Biochemist: The target is a DUF1330 domain-containing protein from Bradyrhizobium.

Target sequence: MKTRYSVTLAMLAGFGLGAIAVQGLNAQATPPVYQVVEIEPSDMETYLKDYVPKAQAAIKSAGGKFLAAGGKTTTIEGEPPKPRIVIQQWDSVEKIKAYRDSAAFKELLPLRNKLAKFRSFAVEGLPQ

Starting binder: QESHYSDDFDEMQRLMKEAQEKGLKGDEAKDYLIDNLSGVFDKNDPLFEQFLYEFVQFQERKQ

Backbone model:
Amino acid sequence: MKTRYSVTLAMLAGFGLGAIAVQGLNAQATPPVYQVVEIEPSDMETYLKDYVPKAQAAIKSAGGKFLAAGGKTTTIEGEPPKPRIVIQQWDSVEKIKAYRDSAAFKELLPLRNKLAKFRSFAVEGLPQ
Amino acid sequence: QESHYSDDFDEMQRLMKEAQEKGLKGDEAKDYLIDNLSGVFDKNDPLFEQFLYEFVQFQERKQ
């Protein structure tokens, strides 16, 4: 995992310039949020052709970072996962909700509902 | 990128038929598509590479 959460303490040092960048530290100390999306496409060809590229562009523009998107799954225990698993990193649940309220998501919603069933949830990550 | 996925999707289907004729499967078929797509793509983008892998898996299962 390549993380950009490194705290950068600018130091310049300097006497008289010792303002600590607390606000940068505070912003970077907030844990990420991971959204897990379970997808059952009913029309995989149209889903891949018409939905996936548009949705991925919109999610990235809204601040979502894809960590997994339809990769091979291997069942370790219990029931197999749904056919397609997506994992996204976001800054917060509020950012996820803002995307779901956006014009971009609403424009995709009819196609989304026609082509697949979705179940998703977010989980707070560990501090990095 | 304006490389319009609908035109690229037709090319992906044609290249997949070529890969199948060559006996390429799985990652080999995906790599064949990456190597031969004519559009302007970020071929190092892991998300795009994964999308192609999903396409290949789907096409192989349609058989």

Structural biologist: All structures and binding effects here are computed from modelled interfaces, not measured.

Biochemist: What does Y53K+F58Y do to the starting binder?

Structural biologist: It scores far below the start, with no reliable placement on the target. Binder Tyr53 has no steady target contact to lose, while Phe58 rests against target Met44, Glu45 and Leu48. Tyrosine keeps that ring, so the contacts offer no clear explanation.

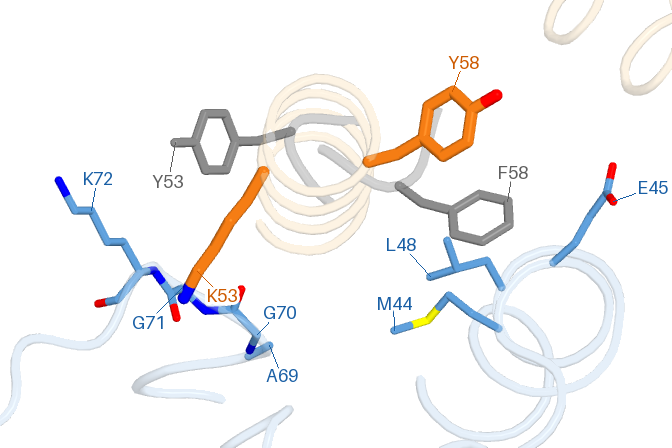
Y53K+F58Y overlaid on the starting pose near target Met44, Glu45 and Leu48, with old side chains gray, new ones orange and target residues blue. Throughout, dashed lines are the polar contacts of just the one model drawn; the discussion ignores those that don't recur across predictions.

Biochemist: How about S6Y+F9Q+L47K?

Structural biologist: It ranks far lower, and its position is uncertain. Binder Ser6 only grazes target Lys49, but Phe9 covers target Glu45, Leu48 and Lys49, and binder Leu47 meets target Gln56 and Phe66. Making both of those hydrophobic side chains polar may cost too much greasy contact.

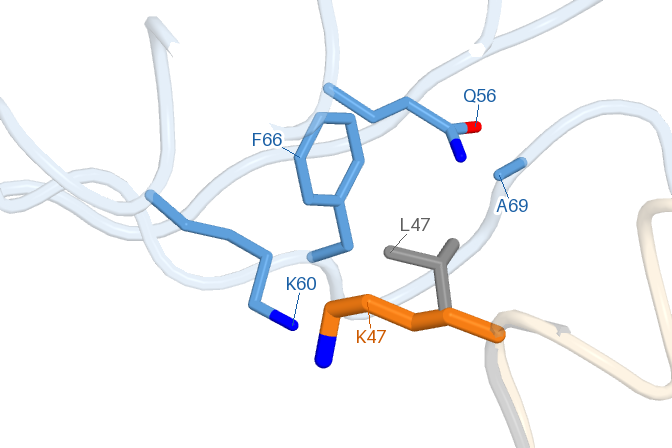
L47K overlaid on the starting pose near target Gln56, Lys60 and Phe66.

Biochemist: And Y5R+D45N+E54D+F55R?

Structural biologist: Predicted binding is much weaker, with no dependable pose. Originally, binder Tyr5 touches target Pro53, and binder Glu54 forms a salt bridge with target Arg84. Aspartate keeps the charge but is one carbon shorter, so it might not reach. Binder Asp45 and Phe55 make only marginal contacts.

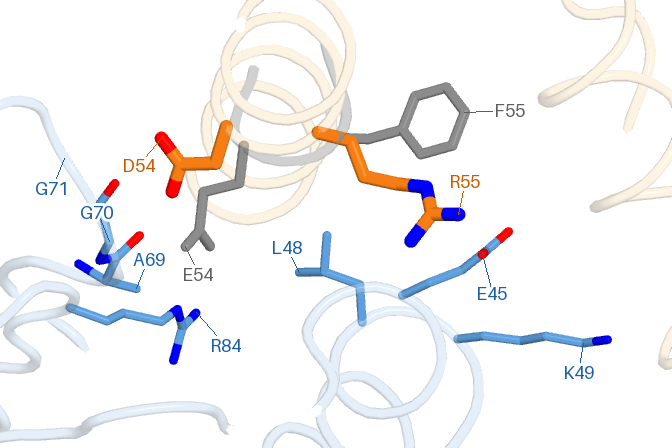
E54D and F55R overlaid on the starting pose near target Leu48 and Arg84.

Biochemist: What happens with F9L+Q50R+F55Y+R61V?

Structural biologist: This candidate scores far below the start and cannot be placed reliably. The binder gives up the Phe9 ring and Gln50, which hydrogen-bonds to the backbone of target Gly70. Those losses seem likelier causes than the edits at 55 and 61, where contact is faint or unsteady.

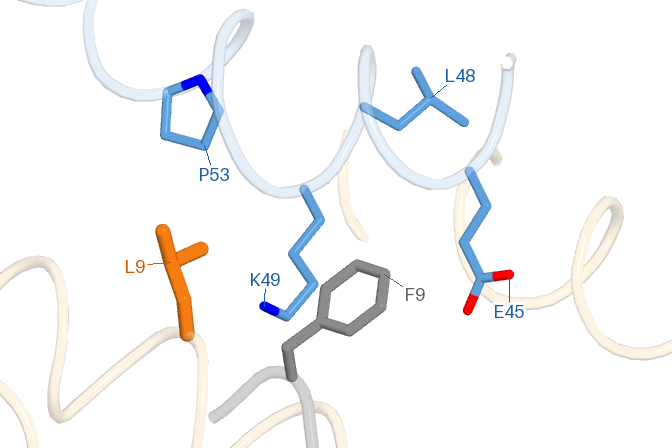
F9L beside target Glu45, Leu48 and Lys49.

Biochemist: Does Y5V+F9I+Q50N+F51L change the ranking?

Structural biologist: It ranks much lower, without a trustworthy pose. Three binder rings become smaller aliphatic groups, including Phe51, which lies over target Leu48, Val52 and Pro53. They may cover that helix less well, though the shortened amide at binder position 50 cannot be judged separately.

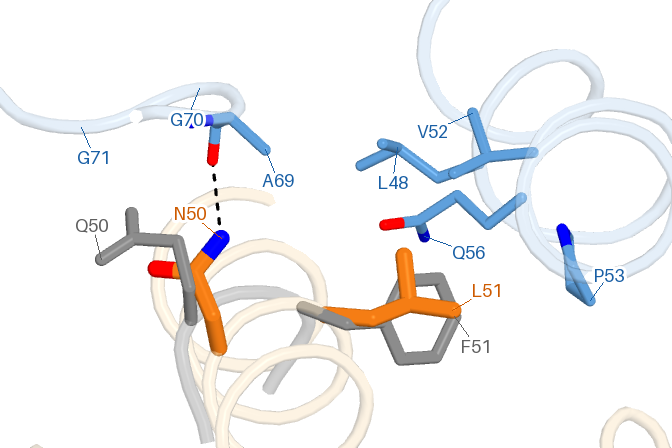
F51L and Q50N near target Leu48, Val52, Pro53 and Gly70.

Biochemist: What about F9I+F51L+F58Y?

Structural biologist: It is predicted to bind far more weakly, and the model cannot settle its position. All three of these binder phenylalanines touch target Leu48. Shrinking two could loosen the cluster around it, which suggests that hydrophobicity alone is not enough.

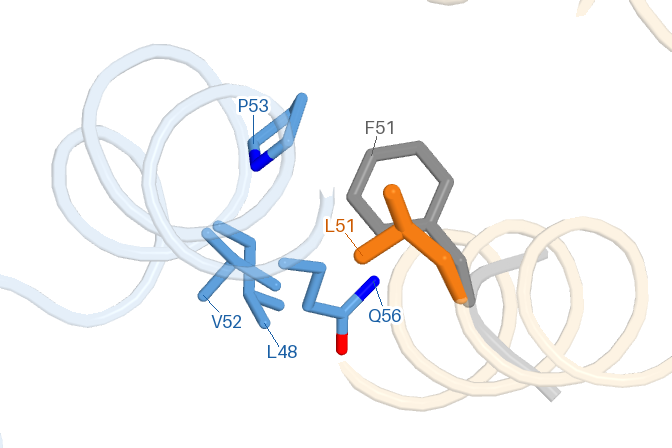
F51L beside target Leu48, Val52 and Pro53.

Biochemist: Where does Q50S+E54Y+R61M land?

Structural biologist: Far below the start, with no credible binding pose. Serine may be too short to make binder Gln50's hydrogen bond to the target backbone, and tyrosine lacks the charge that pairs binder Glu54 with target Arg84. Two polar anchors are at risk together.

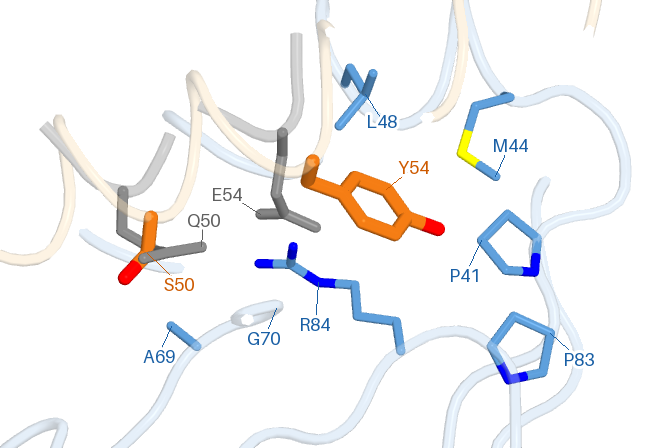
E54Y and Q50S near target Leu48, Gly70 and Arg84.

Biochemist: And Y5W+L47F+R61M+K62Q?

Structural biologist: That ranks far lower too, and the arrangement is unresolved. Glutamine cannot reproduce binder Lys62's salt bridge with target Glu45, and a ring at binder position 47 may fit poorly against target Gln56 and Phe66. No single edit can be blamed.

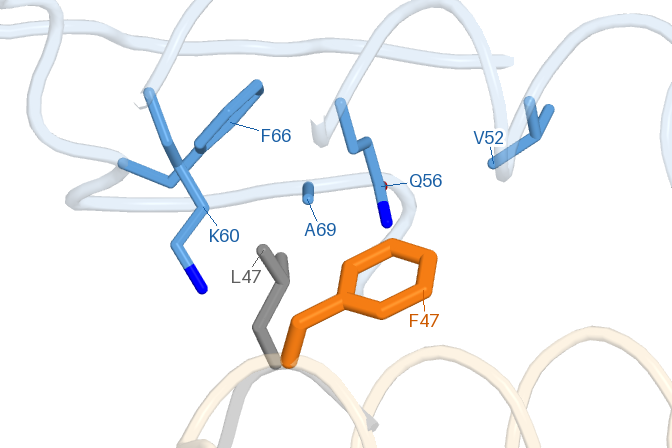
L47F overlaid on the starting pose near target Gln56 and Phe66.

Biochemist: What comes of Q1S+Y5P?

Structural biologist: It scores about level with the start, which remains the working design. Binder residue 1 makes no steady contact in either form. Pro5 gives up the tyrosine's contact with target Pro53 and just brushes target Lys49, so that ring appears dispensable.

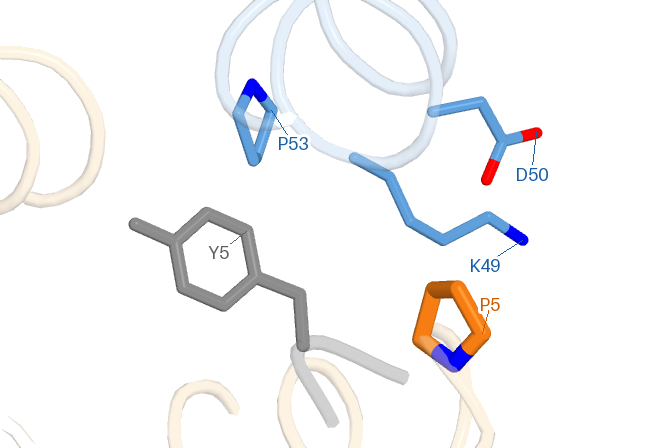
Y5P near target Lys49 and Pro53.

Biochemist: How does F9V+E54F+F58L fare?

Structural biologist: It is expected to bind much more weakly, and no pose is convincing. The binder loses two rings beside target Leu48, along with the acid facing target Arg84. A new ring at position 54 apparently cannot compensate.

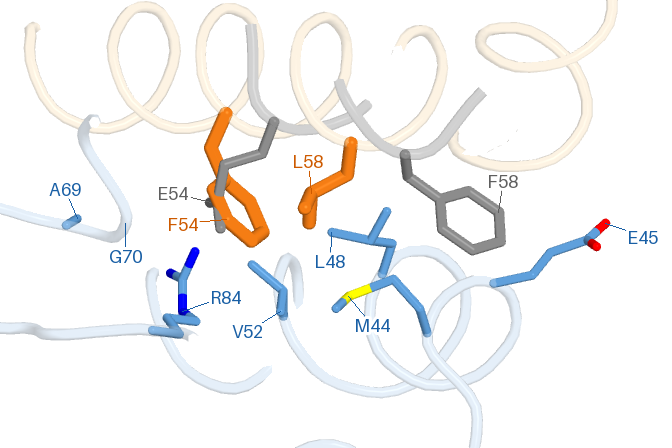
E54F and F58L near target Met44, Leu48 and Arg84.

Biochemist: What about F9W+Q50N+F51Y?

Structural biologist: It ranks higher and becomes the working design. Binder Trp9 covers the same target Glu45, Leu48 and Lys49 with a larger ring. Tyr51 keeps the phenylalanine's contacts and adds a hydrogen bond to the backbone of target Leu48, while binder Asn50 bonds to the backbone of target Ala69 instead of Gly70.

Binder Gln13 and Lys62 lose their polar links to target Glu45, and binder Glu54 lies less closely against target Arg84, though their salt bridge persists. The broader ring and extra hydrogen bond plausibly outweigh this, but the credit belongs to the set.

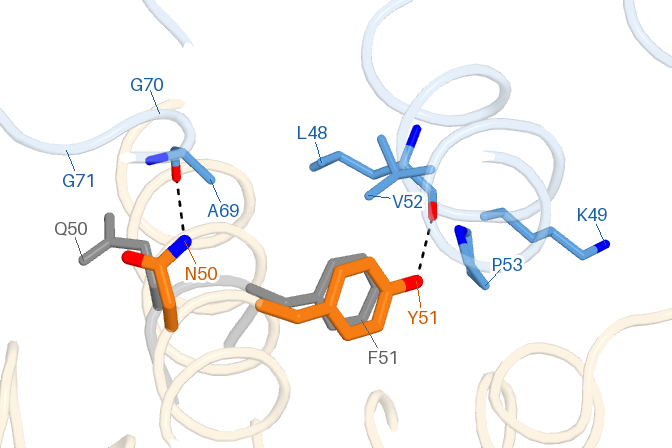
F51Y and Q50N near target Leu48, Val52, Pro53 and Ala69.

Biochemist: On that design, what does E2L+L47Y+E54Y do?

Structural biologist: It scores far below the working design, with no secure placement. Binder Glu2 only skims target Lys54. More suspect are the loss of the salt bridge to target Arg84 and a bulky ring where binder Leu47 fits against target Gln56, Lys60 and Phe66.

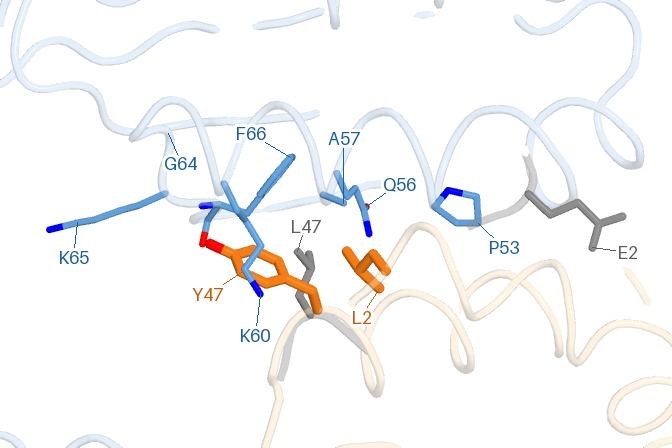
L47Y and E2L overlaid on the working design's pose near target Gln56, Lys60 and Phe66.

Biochemist: And Y5P+F58Y?

Structural biologist: It is predicted to bind much more tightly, and both edits are carried forward. Binder Tyr58 keeps contact with target Met44 and Glu45 but leaves Leu48, and binder Pro5 no longer reaches target Pro53. The gains appear elsewhere: binder Glu2 forms a salt bridge with target Lys60, while binder His4 meets target Pro53 and hydrogen-bonds to Gln56.

Proline restricts the backbone and may reposition the binder's N-terminal loop. Yet Y5P with Q1S makes little difference on the starting design, and F58Y appears in two poorly ranked candidates, so context seems to matter.

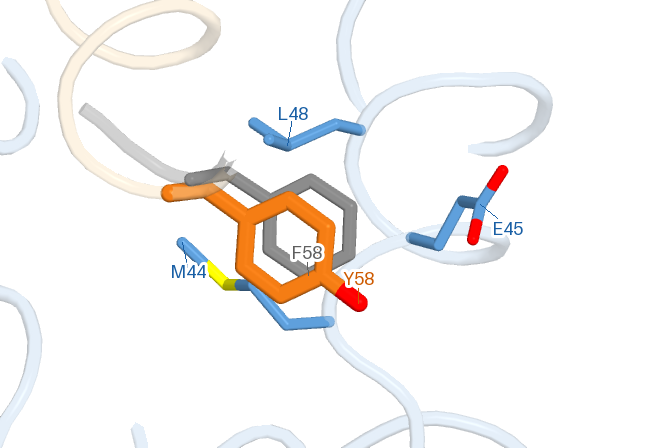
F58Y beside target Met44, Glu45 and Leu48.

Biochemist: What follows from L47Y+N50W+Y51L+E54Y?

Structural biologist: The candidate ranks far lower and has no well-defined pose. These four binder residues line the target-facing side of the third helix. The edits remove the side chains that bond to target Ala69, Leu48 and Arg84, and the three added aromatics may also crowd the interface.

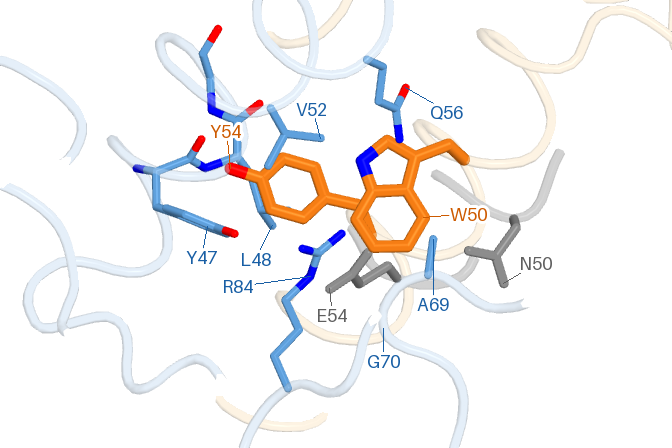
N50W and E54Y overlaid on the working design's pose near target Leu48, Ala69 and Arg84.

Biochemist: How does Q1S+S6A+Q57D+Y58V compare?

Structural biologist: It scores above the working design and replaces it. Binder Ala6 settles against target Pro53, which serine only grazes. Binder Val58 still touches target Met44 and Glu45, so a ring is unnecessary there in this background. Binder Gln59 gains a hydrogen bond to target Glu45, and binder Lys62 now leans on that glutamate, perhaps because valine leaves more room. Positions 1 and 57 make no steady contact before or after, and no edit's contribution is isolated.

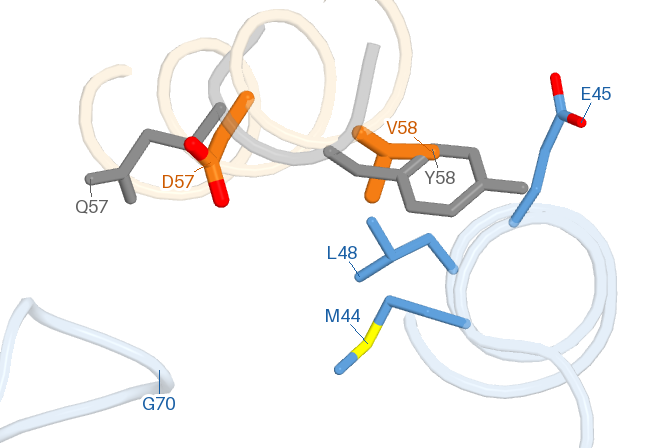
Y58V and Q57D near target Met44 and Glu45.

Biochemist: What about E2Q+L47D?

Structural biologist: It is predicted to bind more weakly, so the working design stays. Binder Gln2 loses the glutamate's salt bridge to target Lys60. Binder Asp47 forms its own bridge to that lysine, makes a backbone hydrogen bond with target Gln56 and still touches Phe66. One salt bridge is thus traded for another, and placing a charge against the phenyl ring may be costly.

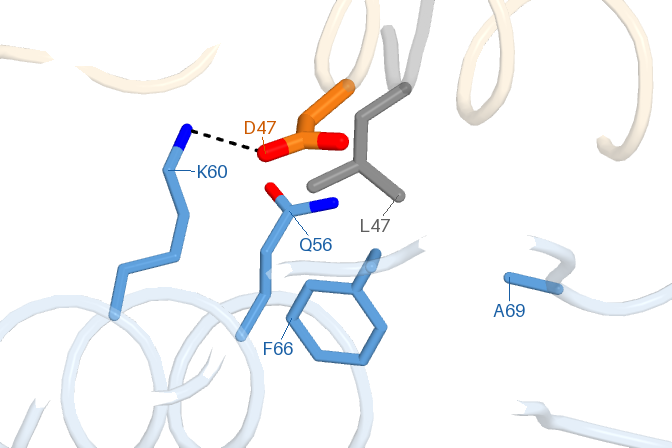
L47D beside target Gln56, Lys60 and Phe66.

Biochemist: Which design comes out best overall?

Structural biologist: The one carrying Q1S+Y5P+S6A+F9W+Q50N+F51Y+Q57D+F58V relative to the start. It ranks far higher than the starting binder, and its interface is modelled with confidence.

Final binder: SESHPADDWDEMQRLMKEAQEKGLKGDEAKDYLIDNLSGVFDKNDPLFENYLYEFVDVQERKQ

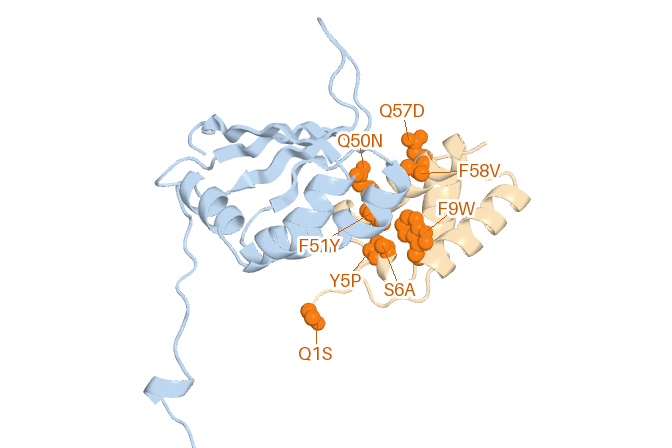
The whole final complex, with the target pale blue, the binder pale orange and side chains that differ from the start as orange spheres.

Biochemist: So what does this target want from a binder?

Structural biologist: The predictions favor aromatics along the target helix running from Glu45 to Pro53: tryptophan at binder position 9, and tyrosine at 51, which also hydrogen-bonds to the backbone. On the binder's third helix, they favor leucine at 47 against target Phe66, a short amide at 50 for the backbone of target Ala69, and glutamate at 54 for target Arg84. Valine suffices at 58, with binder Gln59 and Lys62 engaging target Glu45.

In the binder's loops, they favor proline at 5, His4 and Ala6 against target Pro53, and the acids Glu2 and Asp45 paired with target Lys60.

They disfavor losing the ring at binder position 9 or 51, putting a charge or ring at 47, and replacing Glu54. Each warning comes from combined edits, so it is firmer as a pattern than as a verdict on any one residue.